Client: The target is a thioesterase from Nocardiaceae: MSAPRTGPHSGRSNAARTTAPGAPRTGAAARHVADRTLRLALEVIDGRRQAASLRAVLAPSVVGLVRALSTAAVPGRSLGAAVVRTVHVRPVGDDTDDVEMFGTYTRGNRVFAVAGRLTARRSAATPAWTLTALRLS

The starting minibinder is: MKKFYLEIIEFLRRLADSMDDPEDKAFLKAMAEVVELGAEDYKYSPETLKNRARLVLEIFEEYKKEKKQ

Modelled complex:
Amino acid sequence: MSAPRTGPHSGRSNAARTTAPGAPRTGAAARHVADRTLRLALEVIDGRRQAASLRAVLAPSVVGLVRALSTAAVPGRSLGAAVVRTVHVRPVGDDTDDVEMFGTYTRGNRVFAVAGRLTARRSAATPAWTLTALRLS
Amino acid sequence: MKKFYLEIIEFLRRLADSMDDPEDKAFLKAMAEVVELGAEDYKYSPETLKNRARLVLEIFEEYKKEKKQ
Repeated sequence: MSAPRTGPHSGRSNAARTTAPGAPRTGAAARHVADRTLRLALEVIDGRRQAASLRAVLAPSVVGLVRALSTAAVPGRSLGAAVVRTVHVRPVGDDTDDVEMFGTYTRGNRVFAVAGRLTARRSAATPAWTLTALRLS
Repeated sequence: MKKFYLEIIEFLRRLADSMDDPEDKAFLKAMAEVVELGAEDYKYSPETLKNRARLVLEIFEEYKKEKKQ
């Protein structure tokens, strides 16, 4: 099981957090979350996981998107399951903890693009990341 | 500044079309989608999003370095 449910906010602790314990430090932690979240989202799109199981990590609009795609014709569906190849993340800017993600996945011998945004949500116990935007092409 | 973002998106898509490696093509297309997402999201300042769009080649170069490792 991944991180617990969302917390109240991150604004107060974020301003001084370059080395704070319990907060992901760099793009490596965000990349790991992006990779795992993308793998799970693609499982829903491929019909191997129910969209509702991801409500803790996907924003409602993204849950709706992956649910819709799970029953739609998607490029390369007949070639096989989606397999994540590369995932990169970068901070959106200095005034937010949000990160953008982008990368690639394959179905069979074809390569596809993916882009999205992770929004960091904080709790007293455990930081949580929510995928708040997703684009597949 | 919508025209600015569209020019960067078009540049990235043309660059992707010029690549031989399918994974490089897909990555550049993903970068174009990220720029498009930023252009649609008014939550962030226009200056923040504009500076992100200007750094696209640096991001691609970092991707290329990591891919070779």

Consultant: All the structures and binding effects we discuss are computed, not measured.

Client: In round one, binder Ala26 rests on target Thr104, Val111 and Ala113, Phe27 on His88 and Phe102, and Leu37 around Ala115, while Arg52 pairs with Glu100. What happens to binding with A26S, F27W, L37T and R52I?

Consultant: Predicted binding gets much weaker, with no reliable docking. Two hydrophobic contacts turn polar and a salt bridge goes, but the blame can't be divided.

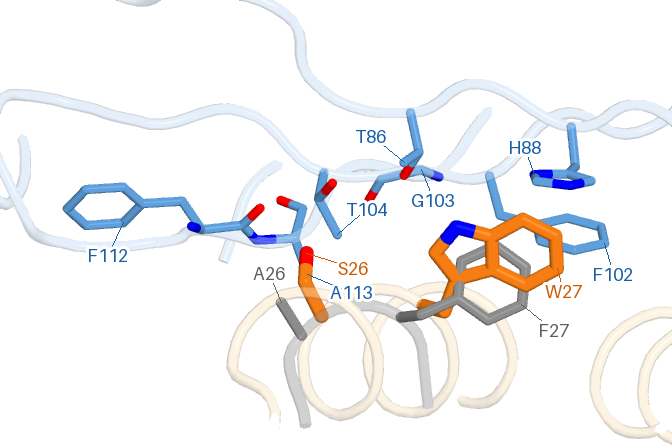
F27W and A26S overlaid on the earlier pose near target Phe102 and Ala113, with old side chains gray, new ones orange and target residues blue. Only one of the repeated predictions is pictured each time, with dashes for its possible hydrogen bonds; the text counts only contacts that most of the models share.

Client: Binder Met31 touches target Phe102, Asp41 pairs with Arg117, Tyr44 hydrogen-bonds to Asp98, and Arg52 pairs with Glu100. What are M31L, D41A, Y44L and R52Y likely to do?

Consultant: Likely diminish binding sharply. No convincing complex emerges, perhaps because several polar links disappear together.

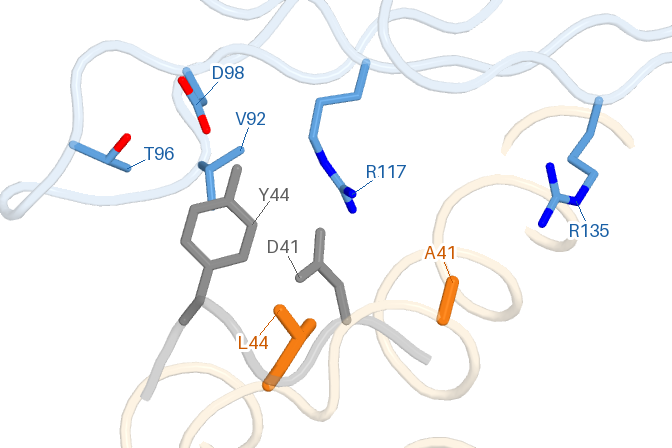
Y44L and D41A overlaid on the earlier pose near target Asp98 and Arg117.

Client: Binder Phe27 and Ala30 lie against target Phe102, Glu33 against Arg135, and Arg52 against Glu100. Is binding diminished with F27H, A30D, E33R and R52K?

Consultant: Yes, greatly, in the prediction, and the placement is uncertain. Aspartate beside a hydrophobic ring and arginine facing arginine are both plausible liabilities.

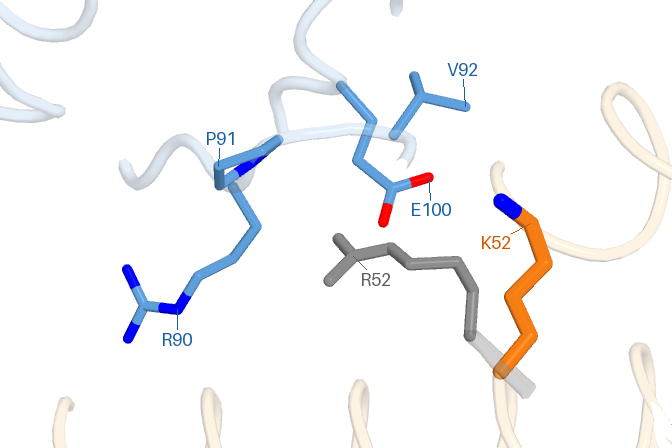
R52K overlaid on the earlier pose near target Val92 and Glu100.

Client: Binder Ala26, Ala30 and Arg52 sit as before, and Tyr63 grazes target His88. Which way do A26S, A30L, R52F and Y63L shift affinity?

Consultant: Steeply downward, by prediction, without a dependable pose. Leucine may overcrowd a spot where alanine lets the helix approach the target's sheet.

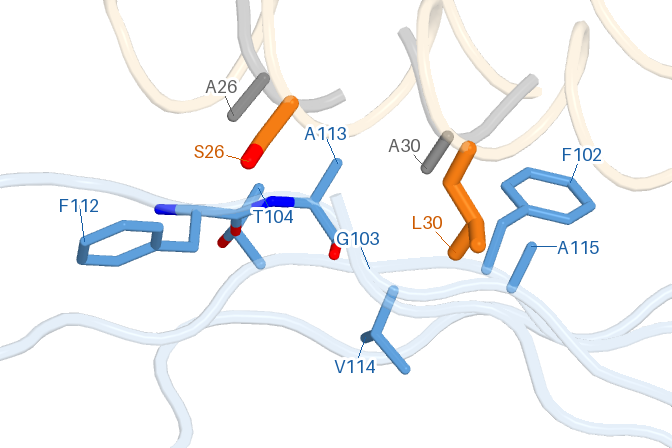
A30L and A26S overlaid on the earlier pose near target Phe102 and Ala113.

Client: Binder Glu23 pairs with target Arg85, and Thr48 touches Val92. What happens if we combine E23D and T48V with A26G and F27W, at the sheet contacts by target Ala113 and Phe102?

Consultant: Modelled binding gets weaker, and docking is unresolved. Aspartate has less reach, and glycine may loosen the helix.

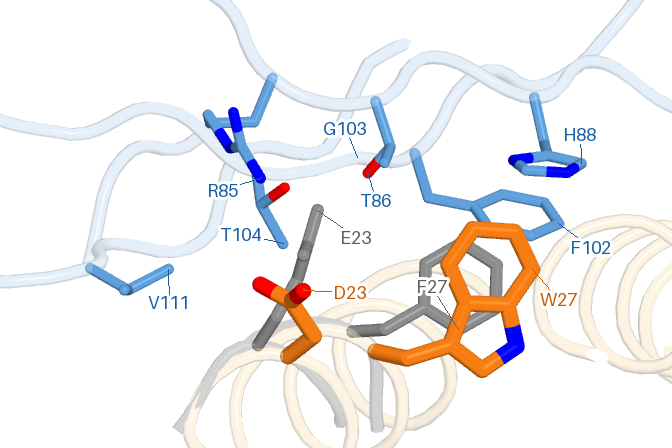
F27W and E23D overlaid on the earlier pose near target Arg85 and Phe102.

Client: Binder Leu37 covers target Ala115 and Ala133, Tyr44 meets Val92 and Asp98, and Ser45 brushes Asp95. What are L37V, Y44I and S45R likely to do?

Consultant: Likely diminish binding severely, leaving no trustworthy arrangement. Valine is shorter and less suited to helices, and isoleucine lacks tyrosine's hydroxyl. The starting design remains the incumbent.

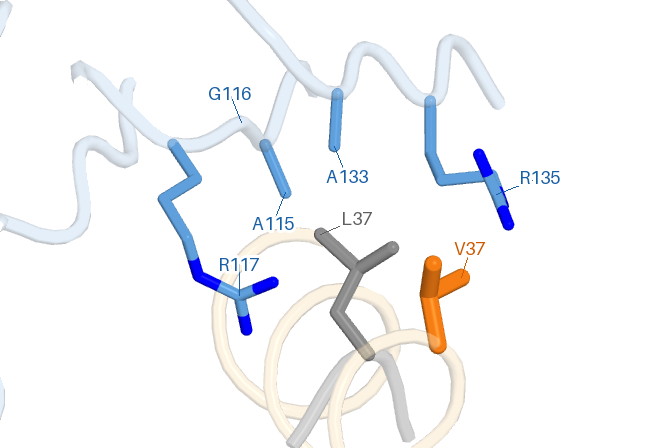
L37V overlaid on the earlier pose near target Ala115 and Ala133.

Client: In round seven, binder Lys29 skims target Ala113, and Glu33 leans on Arg135. Is binding diminished with K29Q and E33F?

Consultant: No, it is predicted to be enhanced, and both swaps carry forward. Gln29 still only skims, but Phe33 spreads over target Ala113, Val114, Ala115, Arg135, Leu136 and Ser137. The ring probably supplies the gain by covering a patch where small alanines leave room, though it isn't tested alone.

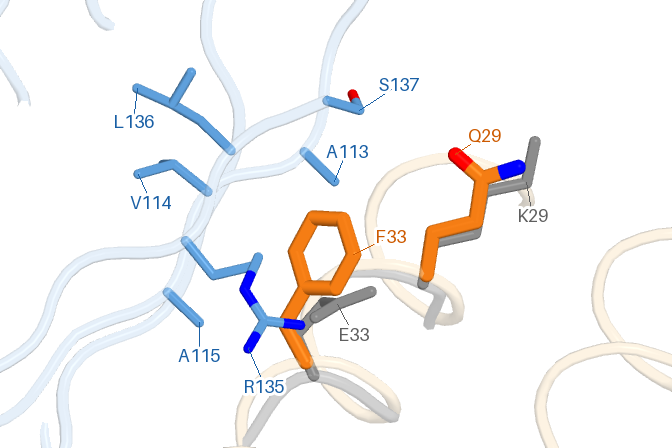
E33F and K29Q near target Ala113, Ala115 and Arg135.

Client: Binder Pro22 grazes target Val111, Glu36 pairs with Arg135, and Tyr44 hydrogen-bonds to Asp98 and Arg117. Which way do P22S, E36M and Y44E shift affinity?

Consultant: Downward; affinity likely drops. Ser22 still grazes, Met36 touches target Arg135 without a salt bridge, and Glu44 makes no lasting contact. Losing tyrosine's packing and hydrogen bonds may be the main cost.

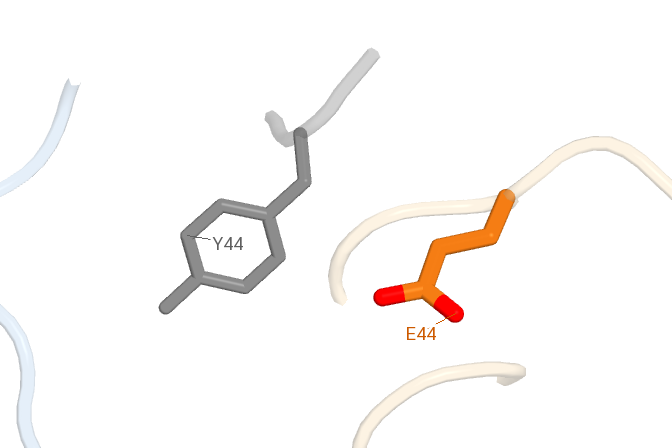
Y44E, with the old binder overlaid on the new pose and no target residue near enough to draw.

Client: Binder Val34 touches target Glu100 and Phe102, Glu40 pairs with Arg135, and Tyr44 and Arg52 flank Val92. What happens with V34R, E40W, Y44I and R52Y?

Consultant: Predicted binding gets weaker. Arg34 gains a salt bridge to target Glu100, but Trp40, Ile44 and Tyr52 all disengage, which presumably outweighs it.

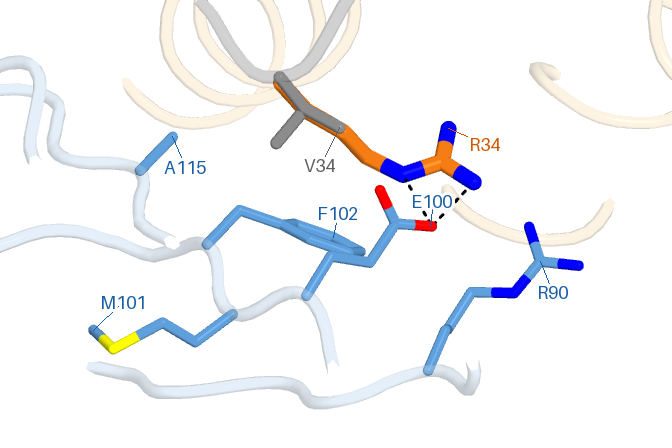
V34R near target Glu100 and Phe102.

Client: Binder Glu23 still pairs with target Arg85, Phe27 meets His88 and Phe102, and Tyr44 bonds to Asp98 and Arg117. What are E23M, F27W and Y44L likely to do?

Consultant: Likely diminish binding. Met23 lies against target Arg85, Thr104 and Val111, Trp27 adds Gly103, and Leu44 keeps only Val92. Extra packing apparently fails to repay the lost polar bonds.

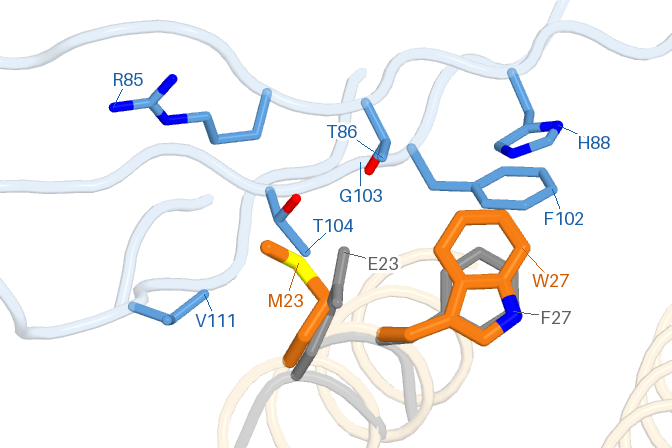
F27W and E23M near target Arg85, His88 and Phe102.

Client: In round eleven, binder Leu6, Arg13 and Met31 have no persistent target contact, while Arg52 pairs with target Glu100. Is binding diminished with L6N, R13Y, M31L and R52Y?

Consultant: No, the models show it enhanced, making this the incumbent. Leu31 meets target Phe102, Tyr52 hydrogen-bonds to Glu100, Tyr13 brushes Arg135, and Asn6 stays clear. Binder Tyr42 now engages target Val92 and Arg117, and binder Asn51 bonds to Val92's backbone, while binder Tyr44 leaves Val92. That rearrangement may explain the gain. M31L and R52Y also appeared in losing combinations, so context seems to matter.

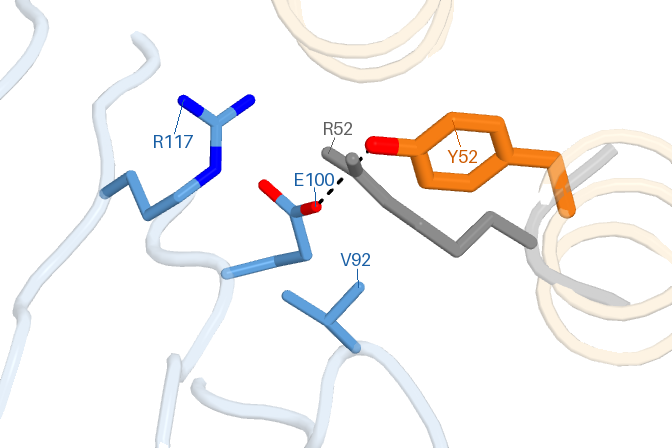
R52Y near target Val92, Glu100 and Arg117.

Client: Binder Glu62 pairs with target Arg90, while Asp24 and Glu66 hold no stable contact. Which way do D24Y, E62W and E66F shift affinity?

Consultant: Upward; affinity likely rises, and all three carry forward. None of the new rings steadily touches the target, and the salt bridge is gone, so the contacts don't explain it.

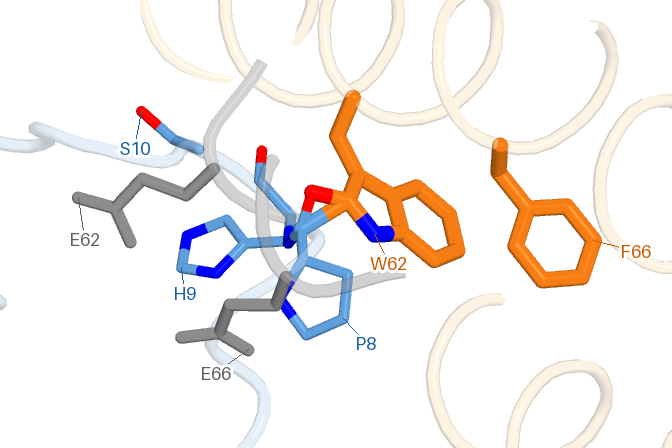
E62W and E66F near target Pro8, His9 and Ser10, with the old binder overlaid on the new pose.

Client: Binder Ala26 nestles against target Val111, Phe112 and Ala113, Gln29 skims Ala113, and Glu58 and Ile59 are off the interface. What happens with A26T, Q29N, E58S and I59N?

Consultant: Computed binding gets far weaker, with no credible docking. Threonine may fit poorly in alanine's space, and all four replacements favor helices less.

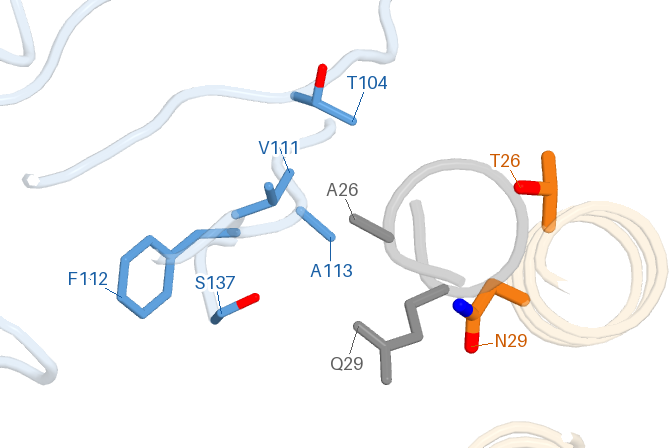
A26T and Q29N overlaid on the earlier pose near target Val111 and Ala113.

Client: Binder Glu36 pairs with target Arg135, while Phe60 and Phe66 make no regular contact. What are E36Q, F60S and F66E likely to do?

Consultant: Likely little or nothing, so the incumbent stays. Gln36 hydrogen-bonds to target Arg135, suggesting a neutral partner can serve there. Ser60 and Glu66 remain unengaged.

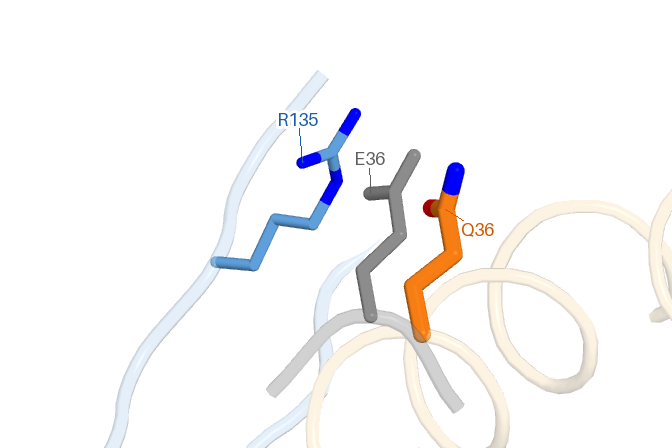
E36Q beside target Arg135.

Client: Binder Pro22 rests on target Val111, Gln29 skims Ala113, and Trp62 has no firm contact. Is binding diminished with P22Y, Q29F and W62Y?

Consultant: Yes, heavily, in the prediction, and no pose is convincing. Rings at 22 and 29 may crowd the helix against the sheet.

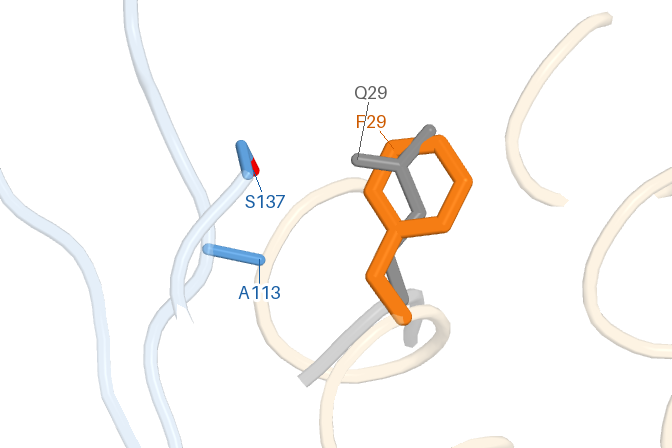
Q29F overlaid on the earlier pose near target Ala113 and Ser137.

Client: Binder Tyr24 is unengaged, Ala26 sits by target Val111, Glu36 pairs with Arg135, and Leu37 covers Ala115 and Ala133. Which way do Y24H, A26Y, E36D and L37E shift affinity?

Consultant: Downward; affinity likely plunges, and docking is uncertain. Tyrosine probably overfills alanine's space, while glutamate puts charge on a hydrophobic patch.

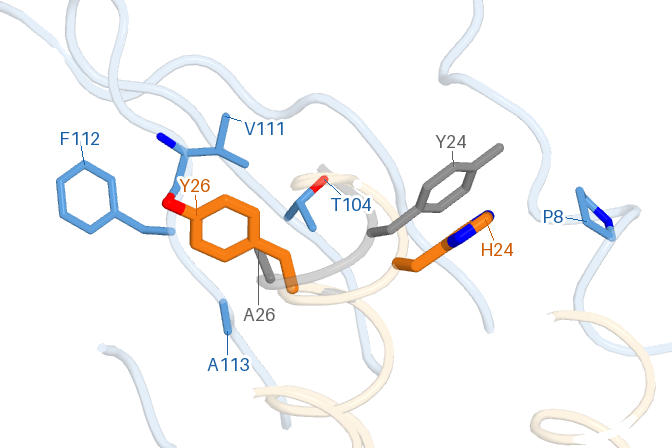
A26Y and Y24H overlaid on the earlier pose near target Pro8, Val111 and Ala113.

Client: Which design comes out best?

Consultant: Round twelve's, predicted to bind far better than the start, with a confidently modelled interface. It carries L6N, R13Y, D24Y, K29Q, M31L, E33F, R52Y, E62W and E66F: MKKFYNEIIEFLYRLADSMDDPEYKAFLQALAFVVELGAEDYKYSPETLKNYARLVLEIFEWYKKFKKQ

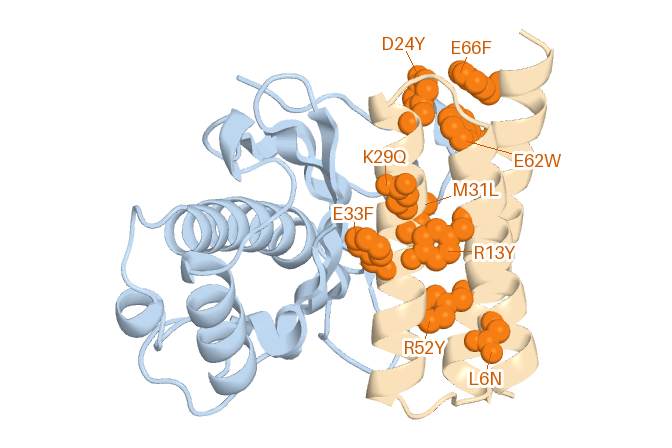
The final complex, target pale blue and binder pale orange, with changed side chains as orange spheres.

Client: So what does this target want?

Consultant: The predictions favor the binder's second helix lying across the target's sheet. Its core is small alanines at 26 and 30 by target Ala113, Phe27, Leu31 and Val34 on target Phe102, and Phe33 and Leu37 around target Ala115.

Around that core, they favor acidic Glu23 and Asp41 facing target Arg85 and Arg117, and glutamate or glutamine at 36 for target Arg135. Binder Tyr42 hydrogen-bonds to target Asp98 and Arg117, Asn51 to Val92's backbone, and Tyr52 to Glu100.

They disfavor combinations that replace binder Ala26, Phe27 or Ala30, shorten or charge Leu37, or remove Tyr44 before Tyr42 engages. Since every swap comes in a group, these preferences for individual positions remain inferences.